User: How can a small helical binder grip a site where exposed hydrophobic side chains and strand backbone lie among charged residues? The target is a cytoplasmic protein from Bacteria candidate phyla, possibly one domain of it, and the design is a 65-residue minibinder.

Target: MSSMNPADLKMDAASLYREEVYTDRKIGTIRVMTPVTALGGPDSSRPVVYIGETQLLTSGGLLPLAFQIEAATLAEAVEKFAAGASEAVERTRREIERLHREASSSIITPDRIPGGFDPMGGPGGMPPGGKIRLR

Starting binder: SEEFEELLLALFREAVRRARRARGDDPARIIAYEMARHILQRAERYGEGGLSYEEMREEFRRLRQ

Predicted structure:
Amino acid sequence: MSSMNPADLKMDAASLYREEVYTDRKIGTIRVMTPVTALGGPDSSRPVVYIGETQLLTSGGLLPLAFQIEAATLAEAVEKFAAGASEAVERTRREIERLHREASSSIITPDRIPGGFDPMGGPGGMPPGGKIRLR
Amino acid sequence: SEEFEELLLALFREAVRRARRARGDDPARIIAYEMARHILQRAERYGEGGLSYEEMREEFRRLRQ
Repeated sequence: MSSMNPADLKMDAASLYREEVYTDRKIGTIRVMTPVTALGGPDSSRPVVYIGETQLLTSGGLLPLAFQIEAATLAEAVEKFAAGASEAVERTRREIERLHREASSSIITPDRIPGGFDPMGGPGGMPPGGKIRLR
Repeated sequence: SEEFEELLLALFREAVRRARRARGDDPARIIAYEMARHILQRAERYGEGGLSYEEMREEFRRLRQ
């Protein structure tokens, strides 16, 4: 029944990152994922990833958002943050609308297997036309 | 609120789906993984999600494997 395998707790040395977090304590956060070897040195076989993090104000609260920033330096990521955040907000708004629409029509969709049995009785949980803001 | 918790769950599931579709070394997987992790952490920190929090925690654990 319950079987905890110690191998399930092994850290993957080939997947290590040095993680650095930078924030202006107002608009958001930039997380830099720098790949490293098991000895802590640079691993040039994997890309450095810059992740922008912000919050989207919805009628129900602040929604966390994460998005990739195409950058080679922290300064570049800072310069590109606003554009990346704006794109992520718009993408998330469209995604919420799509998920809401699919939940409302999942029973009737001919292209779907009819075995989906998690229909919600109400309309989706997100009101149409909800206001979107960056934090 | 219950509506916000449903939104968090829906967005979490989308992030997990994207992370599963992406190849292991693709930055898109990292982004999707981080989005899922942030939603889970928010649910834990503010007590949001209720029963959905346990579901999200289990799904996130499986994503790591």

Reply: It has to cover nonpolar surface without leaving buried polar groups unpaired. The structures and outcomes here all come from computer prediction, with no experiment behind them. Each step alters the reference, meaning the best binder so far, and is compared with it.

User: What does F to I at position 4, in helix 1, do?

Reply: It is predicted to diminish binding. Binder F4 lies against target G60 and G61, where a flat ring may fit better than a branched side chain. The variant cannot be placed reliably, so that remains an inference.

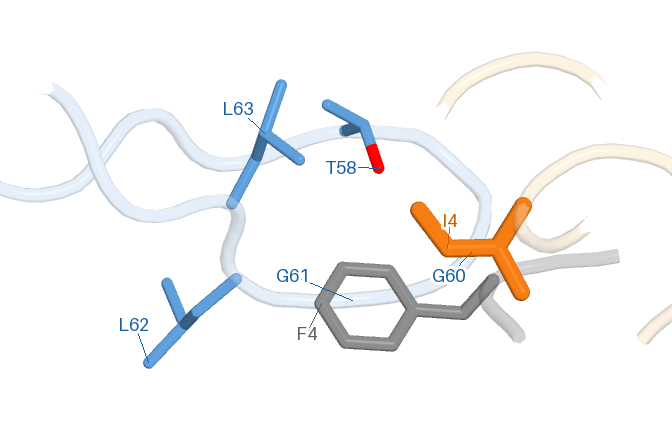
F to I at position 4 near target G60 and G61, with the old side chain gray, the new one orange and target residues blue. Throughout, dashed lines are the polar contacts of just the one model drawn; the discussion ignores those that don't recur across predictions.

User: And E to A at position 6, in the same helix?

Reply: The variant scores level with the reference, which stays. Neither side chain keeps a consistent contact with the target.

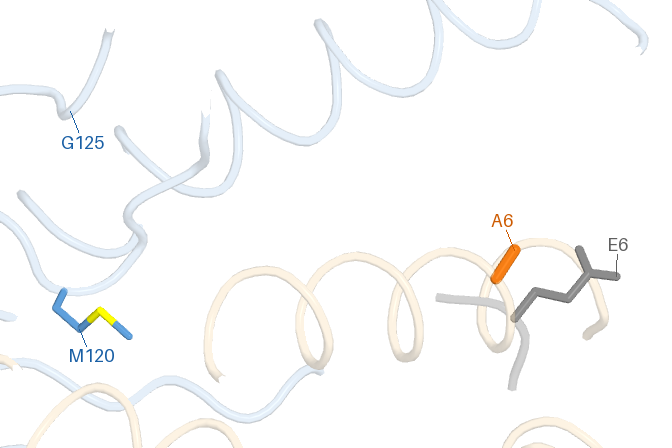
E to A at position 6, with target M120 and G125.

User: What about E to Y at position 14?

Reply: This substitution is predicted to destabilize the complex. Binder E14, in helix 1, sits near the like charge of target E95 but forms a salt bridge with target R98. Tyrosine cannot form that bridge, a possible cause, though the variant's placement is uncertain.

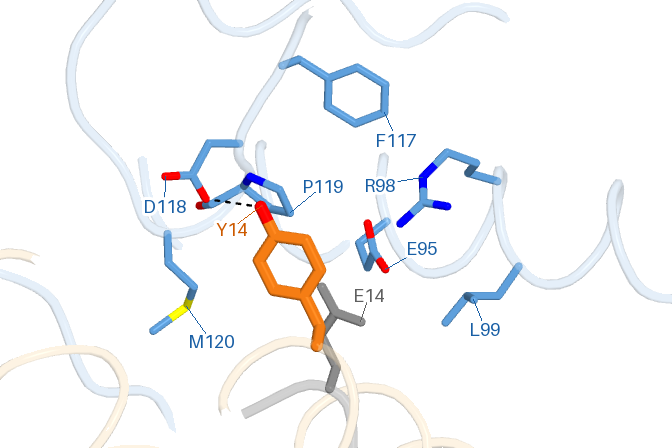
E to Y at position 14, with target E95, R98 and L99.

User: One turn along, R to H at position 18?

Reply: It scores below the reference, still the starting binder. Binder R18 pairs with target E95, despite target R91 nearby. The shorter, mostly neutral histidine probably loses that attraction, but no dependable arrangement emerges to confirm it.

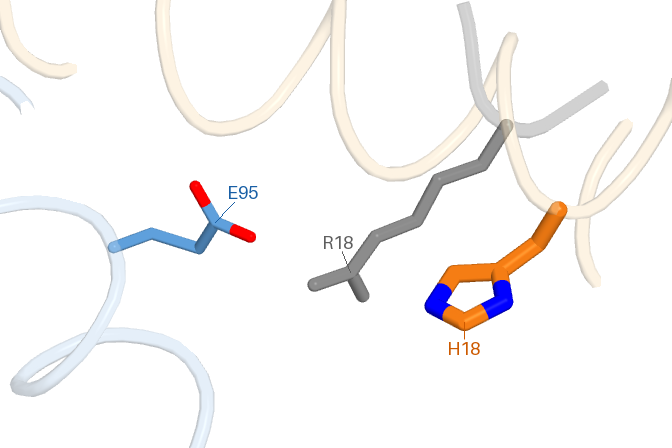
R to H at position 18, with target E95.

User: How does L to F at position 11 fare?

Reply: It is predicted to boost binding and becomes the reference. From helix 1, leucine reaches only target L63, while phenylalanine also meets T92, E95 and I96 on the target's helix. The binder shifts and its E14 loses both the salt bridge and the like-charge contact. The larger ring seems to help by spanning strand and helix.

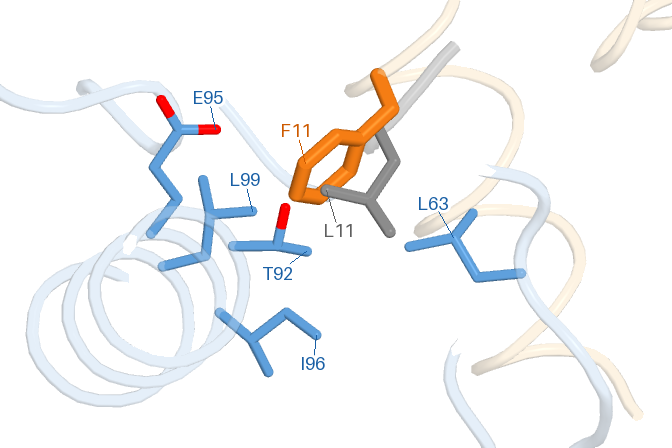
L to F at position 11, with target L63, T92, E95 and I96.

User: Suppose a step combines F to L at position 4, L to Y at position 7, I to T at position 30 and Y to H at position 46?

Reply: That scores far below the reference, with no trustworthy binding geometry. Beforehand, binder F4 covers target G60 through L62, and binder L7 meets target T58 and I96. In helix 2, binder I30 meets target Y17 and V49, and binder Y46 grazes target G60. Several nonpolar contacts may suffer together, so no single substitution takes the blame.

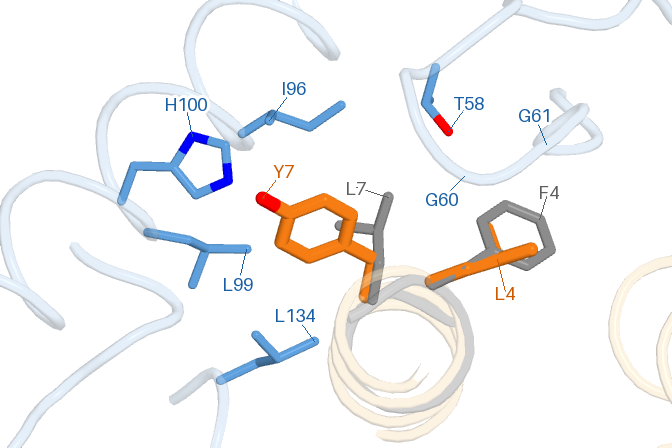
L to Y at position 7 and F to L at position 4, overlaid on the earlier pose, with target T58, G60, G61 and I96.

User: What happens with I to L at position 39, in helix 2?

Reply: The change is predicted to stabilize the complex and is kept. Isoleucine only brushes target P64, whereas leucine settles against it as the binder shifts. Moving the branch farther from the backbone may suit the proline ring.

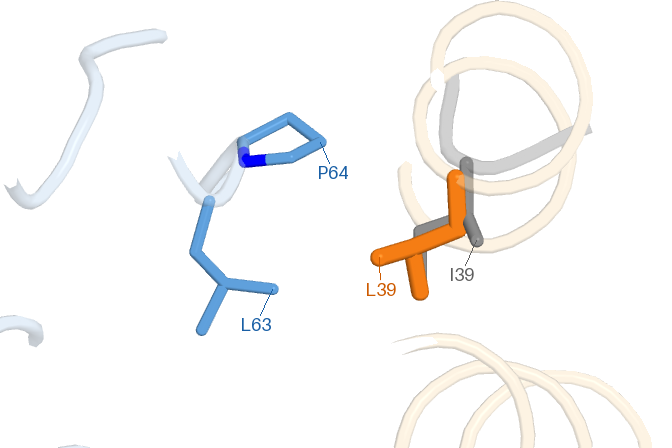
I to L at position 39, with target L63 and P64.

User: And M to Q at position 35?

Reply: It scores above the reference and replaces it. Methionine, in helix 2, rests on target P64, L65 and A66. Glutamine still lies against the latter two and hydrogen bonds to the backbone of target P64 and A66. Its amide probably helps by satisfying polar groups along the strand.

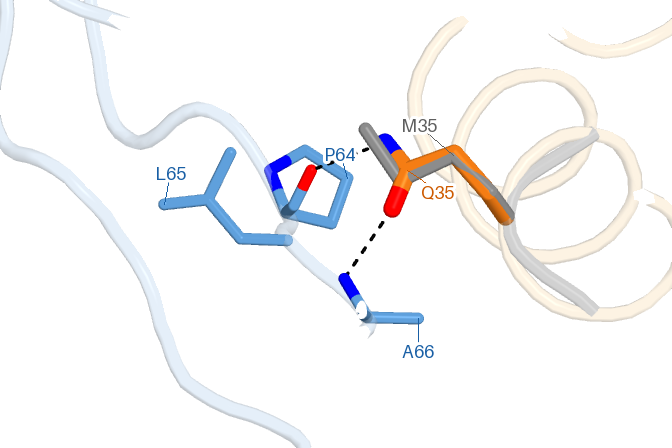
M to Q at position 35, with target P64, L65 and A66.

User: What of D to H at position 25, E to V at position 34, Q to P at position 35 and R to Q at position 61?

Reply: Together they are predicted to diminish binding greatly, and are dropped. Binder D25, in a loop, and R61, in helix 3, have only glancing contacts, while binder E34 pairs with target R31 and touches target I51. Proline removes the amide of binder Q35 and may distort helix 2. It is a plausible culprit, but it is not isolated and the variant has no reliable placement.

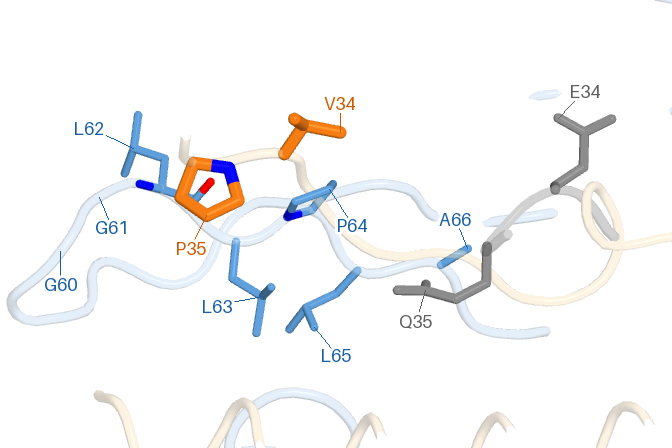
E to V at position 34 and Q to P at position 35, overlaid on the earlier pose, with target P64, L65 and A66.

User: How about F to M at position 4, L to F at position 9, A to E at position 10 and R to Y at position 61?

Reply: Predicted binding is about unchanged, so the reference stands. Binder M4 covers target G60 through L63 as the ring does, and binder E10 leans on target L99. Binder F9 and Y61 make no lasting contact. New contacts elsewhere, including a hydrogen bond from binder E3 to target S59, bring no net gain.

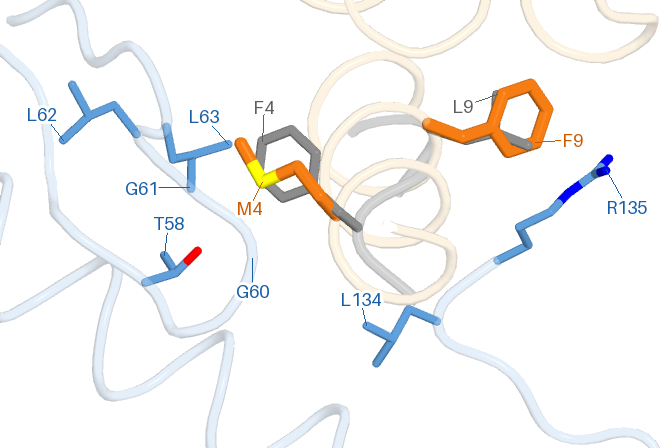
F to M at position 4 and L to F at position 9, with target G60 through L63, L134 and R135.

User: And A to H at position 10, D to E at position 26 and I to V at position 31?

Reply: This set is predicted to boost binding and is carried forward. Where alanine skims target L99, binder H10 rests on it and hydrogen bonds to target E95. In helix 2, the longer E26 gains a hydrogen bond to target Y17, and binder V31 retains target I51, F67 and Q68. The added contacts may outweigh binder I30 losing target V49 and binder E14 nearing target E95 again, but individual credit is unclear.

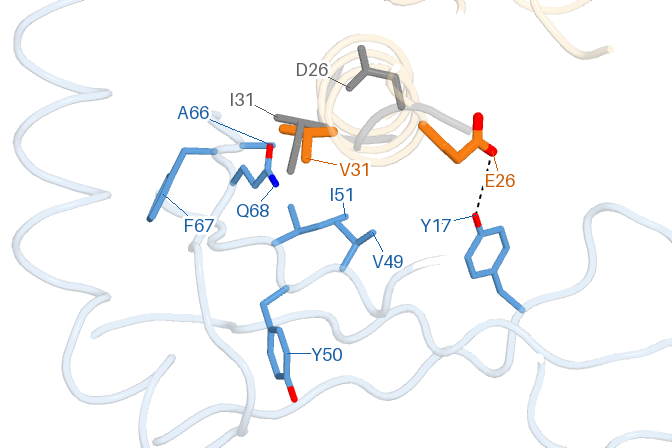
I to V at position 31 and D to E at position 26, with target Y17, I51, F67 and Q68.

User: What does H to N at position 38 do?

Reply: It scores about even and is not adopted. This helix 2 residue keeps target P64 but loses its hydrogen bond to target E53, suggesting that the bond is dispensable.

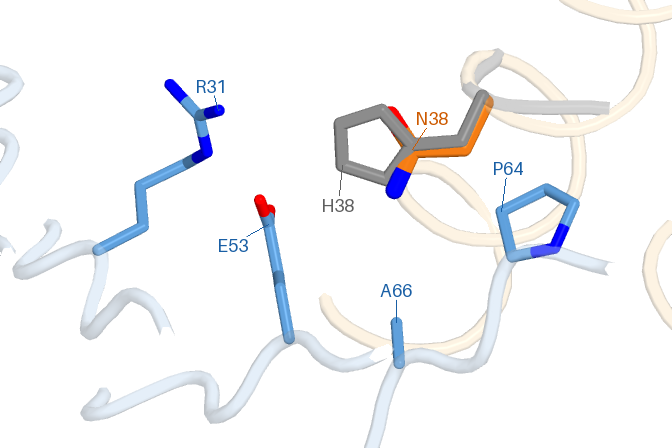
H to N at position 38, with target E53 and P64.

User: What about E to Q at position 6, I to V at position 30, Q to E at position 41 and E to R at position 58?

Reply: The complex is predicted to be about as stable, and the reference holds. Binder V30 touches target M33 and V49 as well as Y17, while the other new residues have no steady partner. The contacts do not explain the lack of gain.

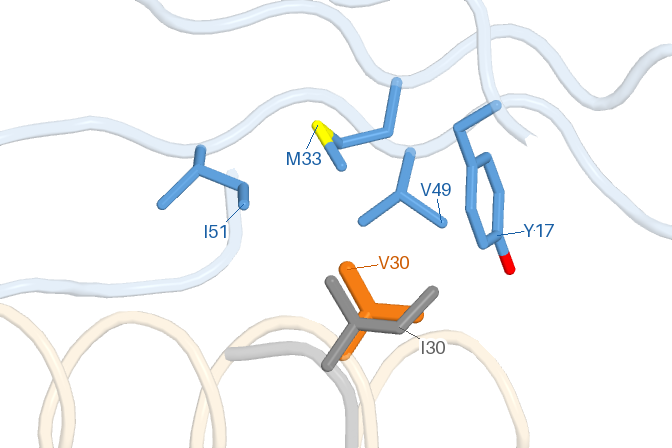
I to V at position 30, with target Y17, M33 and V49.

User: And I to V at position 30 with Y to R at position 33, E to Q at position 34 and E to R at position 54?

Reply: This step is predicted to stabilize the complex and gives a new reference. Binder E34 sits near the acidic target E19 and E53. Neutral Q34 lies against target R31 and I51, and binder R37 gains a salt bridge with target E19. Binder V30 trades target Y17 for M33 and V49, while binder R33 and R54 stay unengaged. Relief of repulsion is a likely explanation, though it is not tested alone.

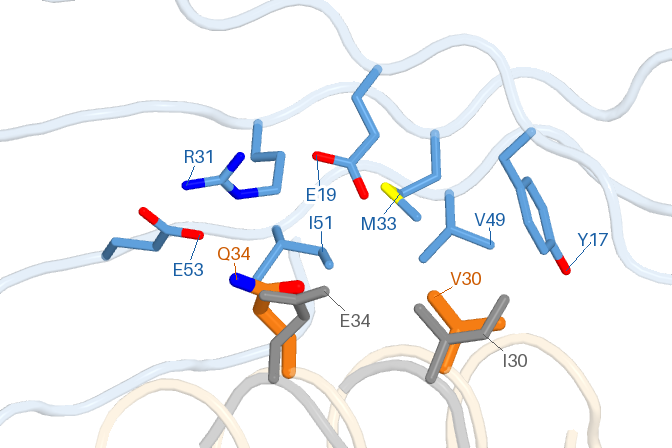
E to Q at position 34 and I to V at position 30, with target E19, R31, M33, V49 and E53.

User: What follows from A to S at position 28, V to T at position 30 and Q to E at position 65?

Reply: They are predicted to destabilize the complex and are discarded. Binder S28 grazes target Q68 as before, and binder T30 brings a hydroxyl to the nonpolar target M33 and V49. The binder's terminal residue loses target D12 and S15, and its E26 loses target Y17 and P47. Either the added polarity or the lost contacts could be responsible.

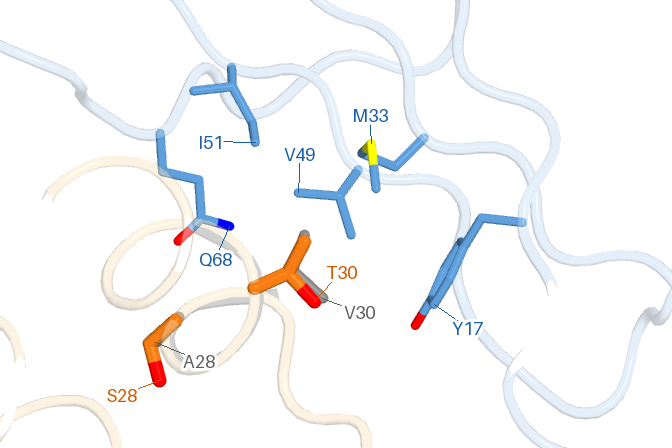
V to T at position 30 and A to S at position 28, with target M33, V49 and Q68.

User: How does H to N at position 38 fare alongside G to A at position 47, E to P at position 48 and S to V at position 52?

Reply: The combination scores above the reference and takes its place. Binder N38 again keeps only target P64, and the other new residues do not engage the target. Binder L7 gains target T58 as binder F4 loses target L63. Since N38 alone makes no difference earlier, the loop and helix 3 substitutions may help by stiffening the binder, though the contacts cannot establish this.

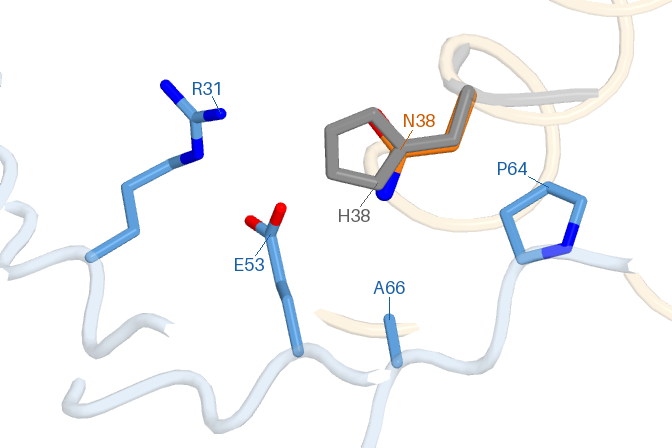
H to N at position 38, with target R31, E53, P64 and A66.

User: And Y to E at position 46, in helix 2?

Reply: Predicted binding hardly moves, so tyrosine stays. Only a faint contact with target G60 disappears.

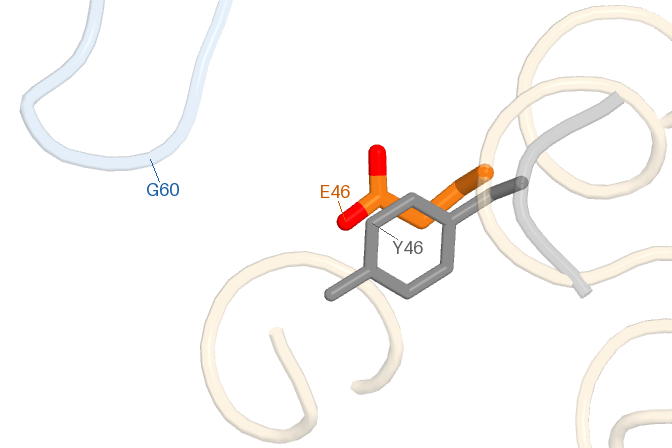
Y to E at position 46, with target G60.

User: What about H to N at position 10?

Reply: It scores on a par with the reference, which keeps histidine. Asparagine holds target L99 but lets go of target E95, so that hydrogen bond appears to contribute little.

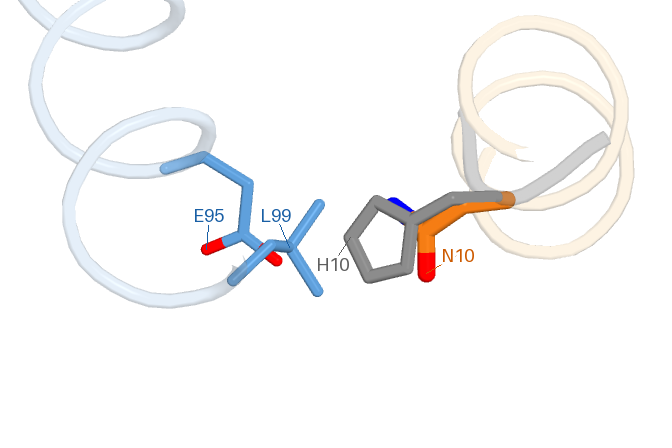
H to N at position 10, with target E95 and L99.

User: Which design is best overall?

Reply: The reference that gains N38, A47, P48 and V52 scores far above the starting binder, with a confidently predicted interface.

Its sequence is: SEEFEELLLHFFREAVRRARRARGDEPARVVARQQARNLLQRAERYAPGGLVYREMREEFRRLRQ

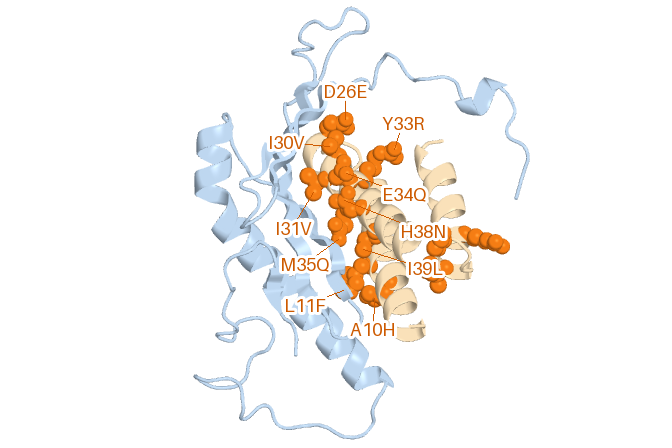
The whole final complex, with the target pale blue, the binder pale orange and side chains that differ from the start as orange spheres.

User: So what does this target want from a binder?

Reply: On binder helix 1, the predictions favor hydrophobic side chains: F4 over target G60 through L62, L7 against target T58 and I96, and an aromatic F11 between target L63 and the target's helix.

On binder helix 2, they favor nonpolar P27, V30 and V31 across the patch around target M33, V49, I51 and F67, with binder L39 on target P64. Polar groups fit where they find partners: binder Q35 and R42 bond to the target's strand backbone, and binder E26 to target Y17. A neutral amide at binder position 34 appears to suit its acidic neighbors, although the evidence at positions 26 and 34 comes from grouped substitutions. Binder positions 10 and 38 accept histidine or asparagine.

The predictions disfavor isoleucine at binder position 4 and, in the starting pose, replacing the salt-bridging E14 with tyrosine or R18 with histidine. Threonine at position 30 and proline at position 35 also look worth avoiding, though each appears only alongside other substitutions.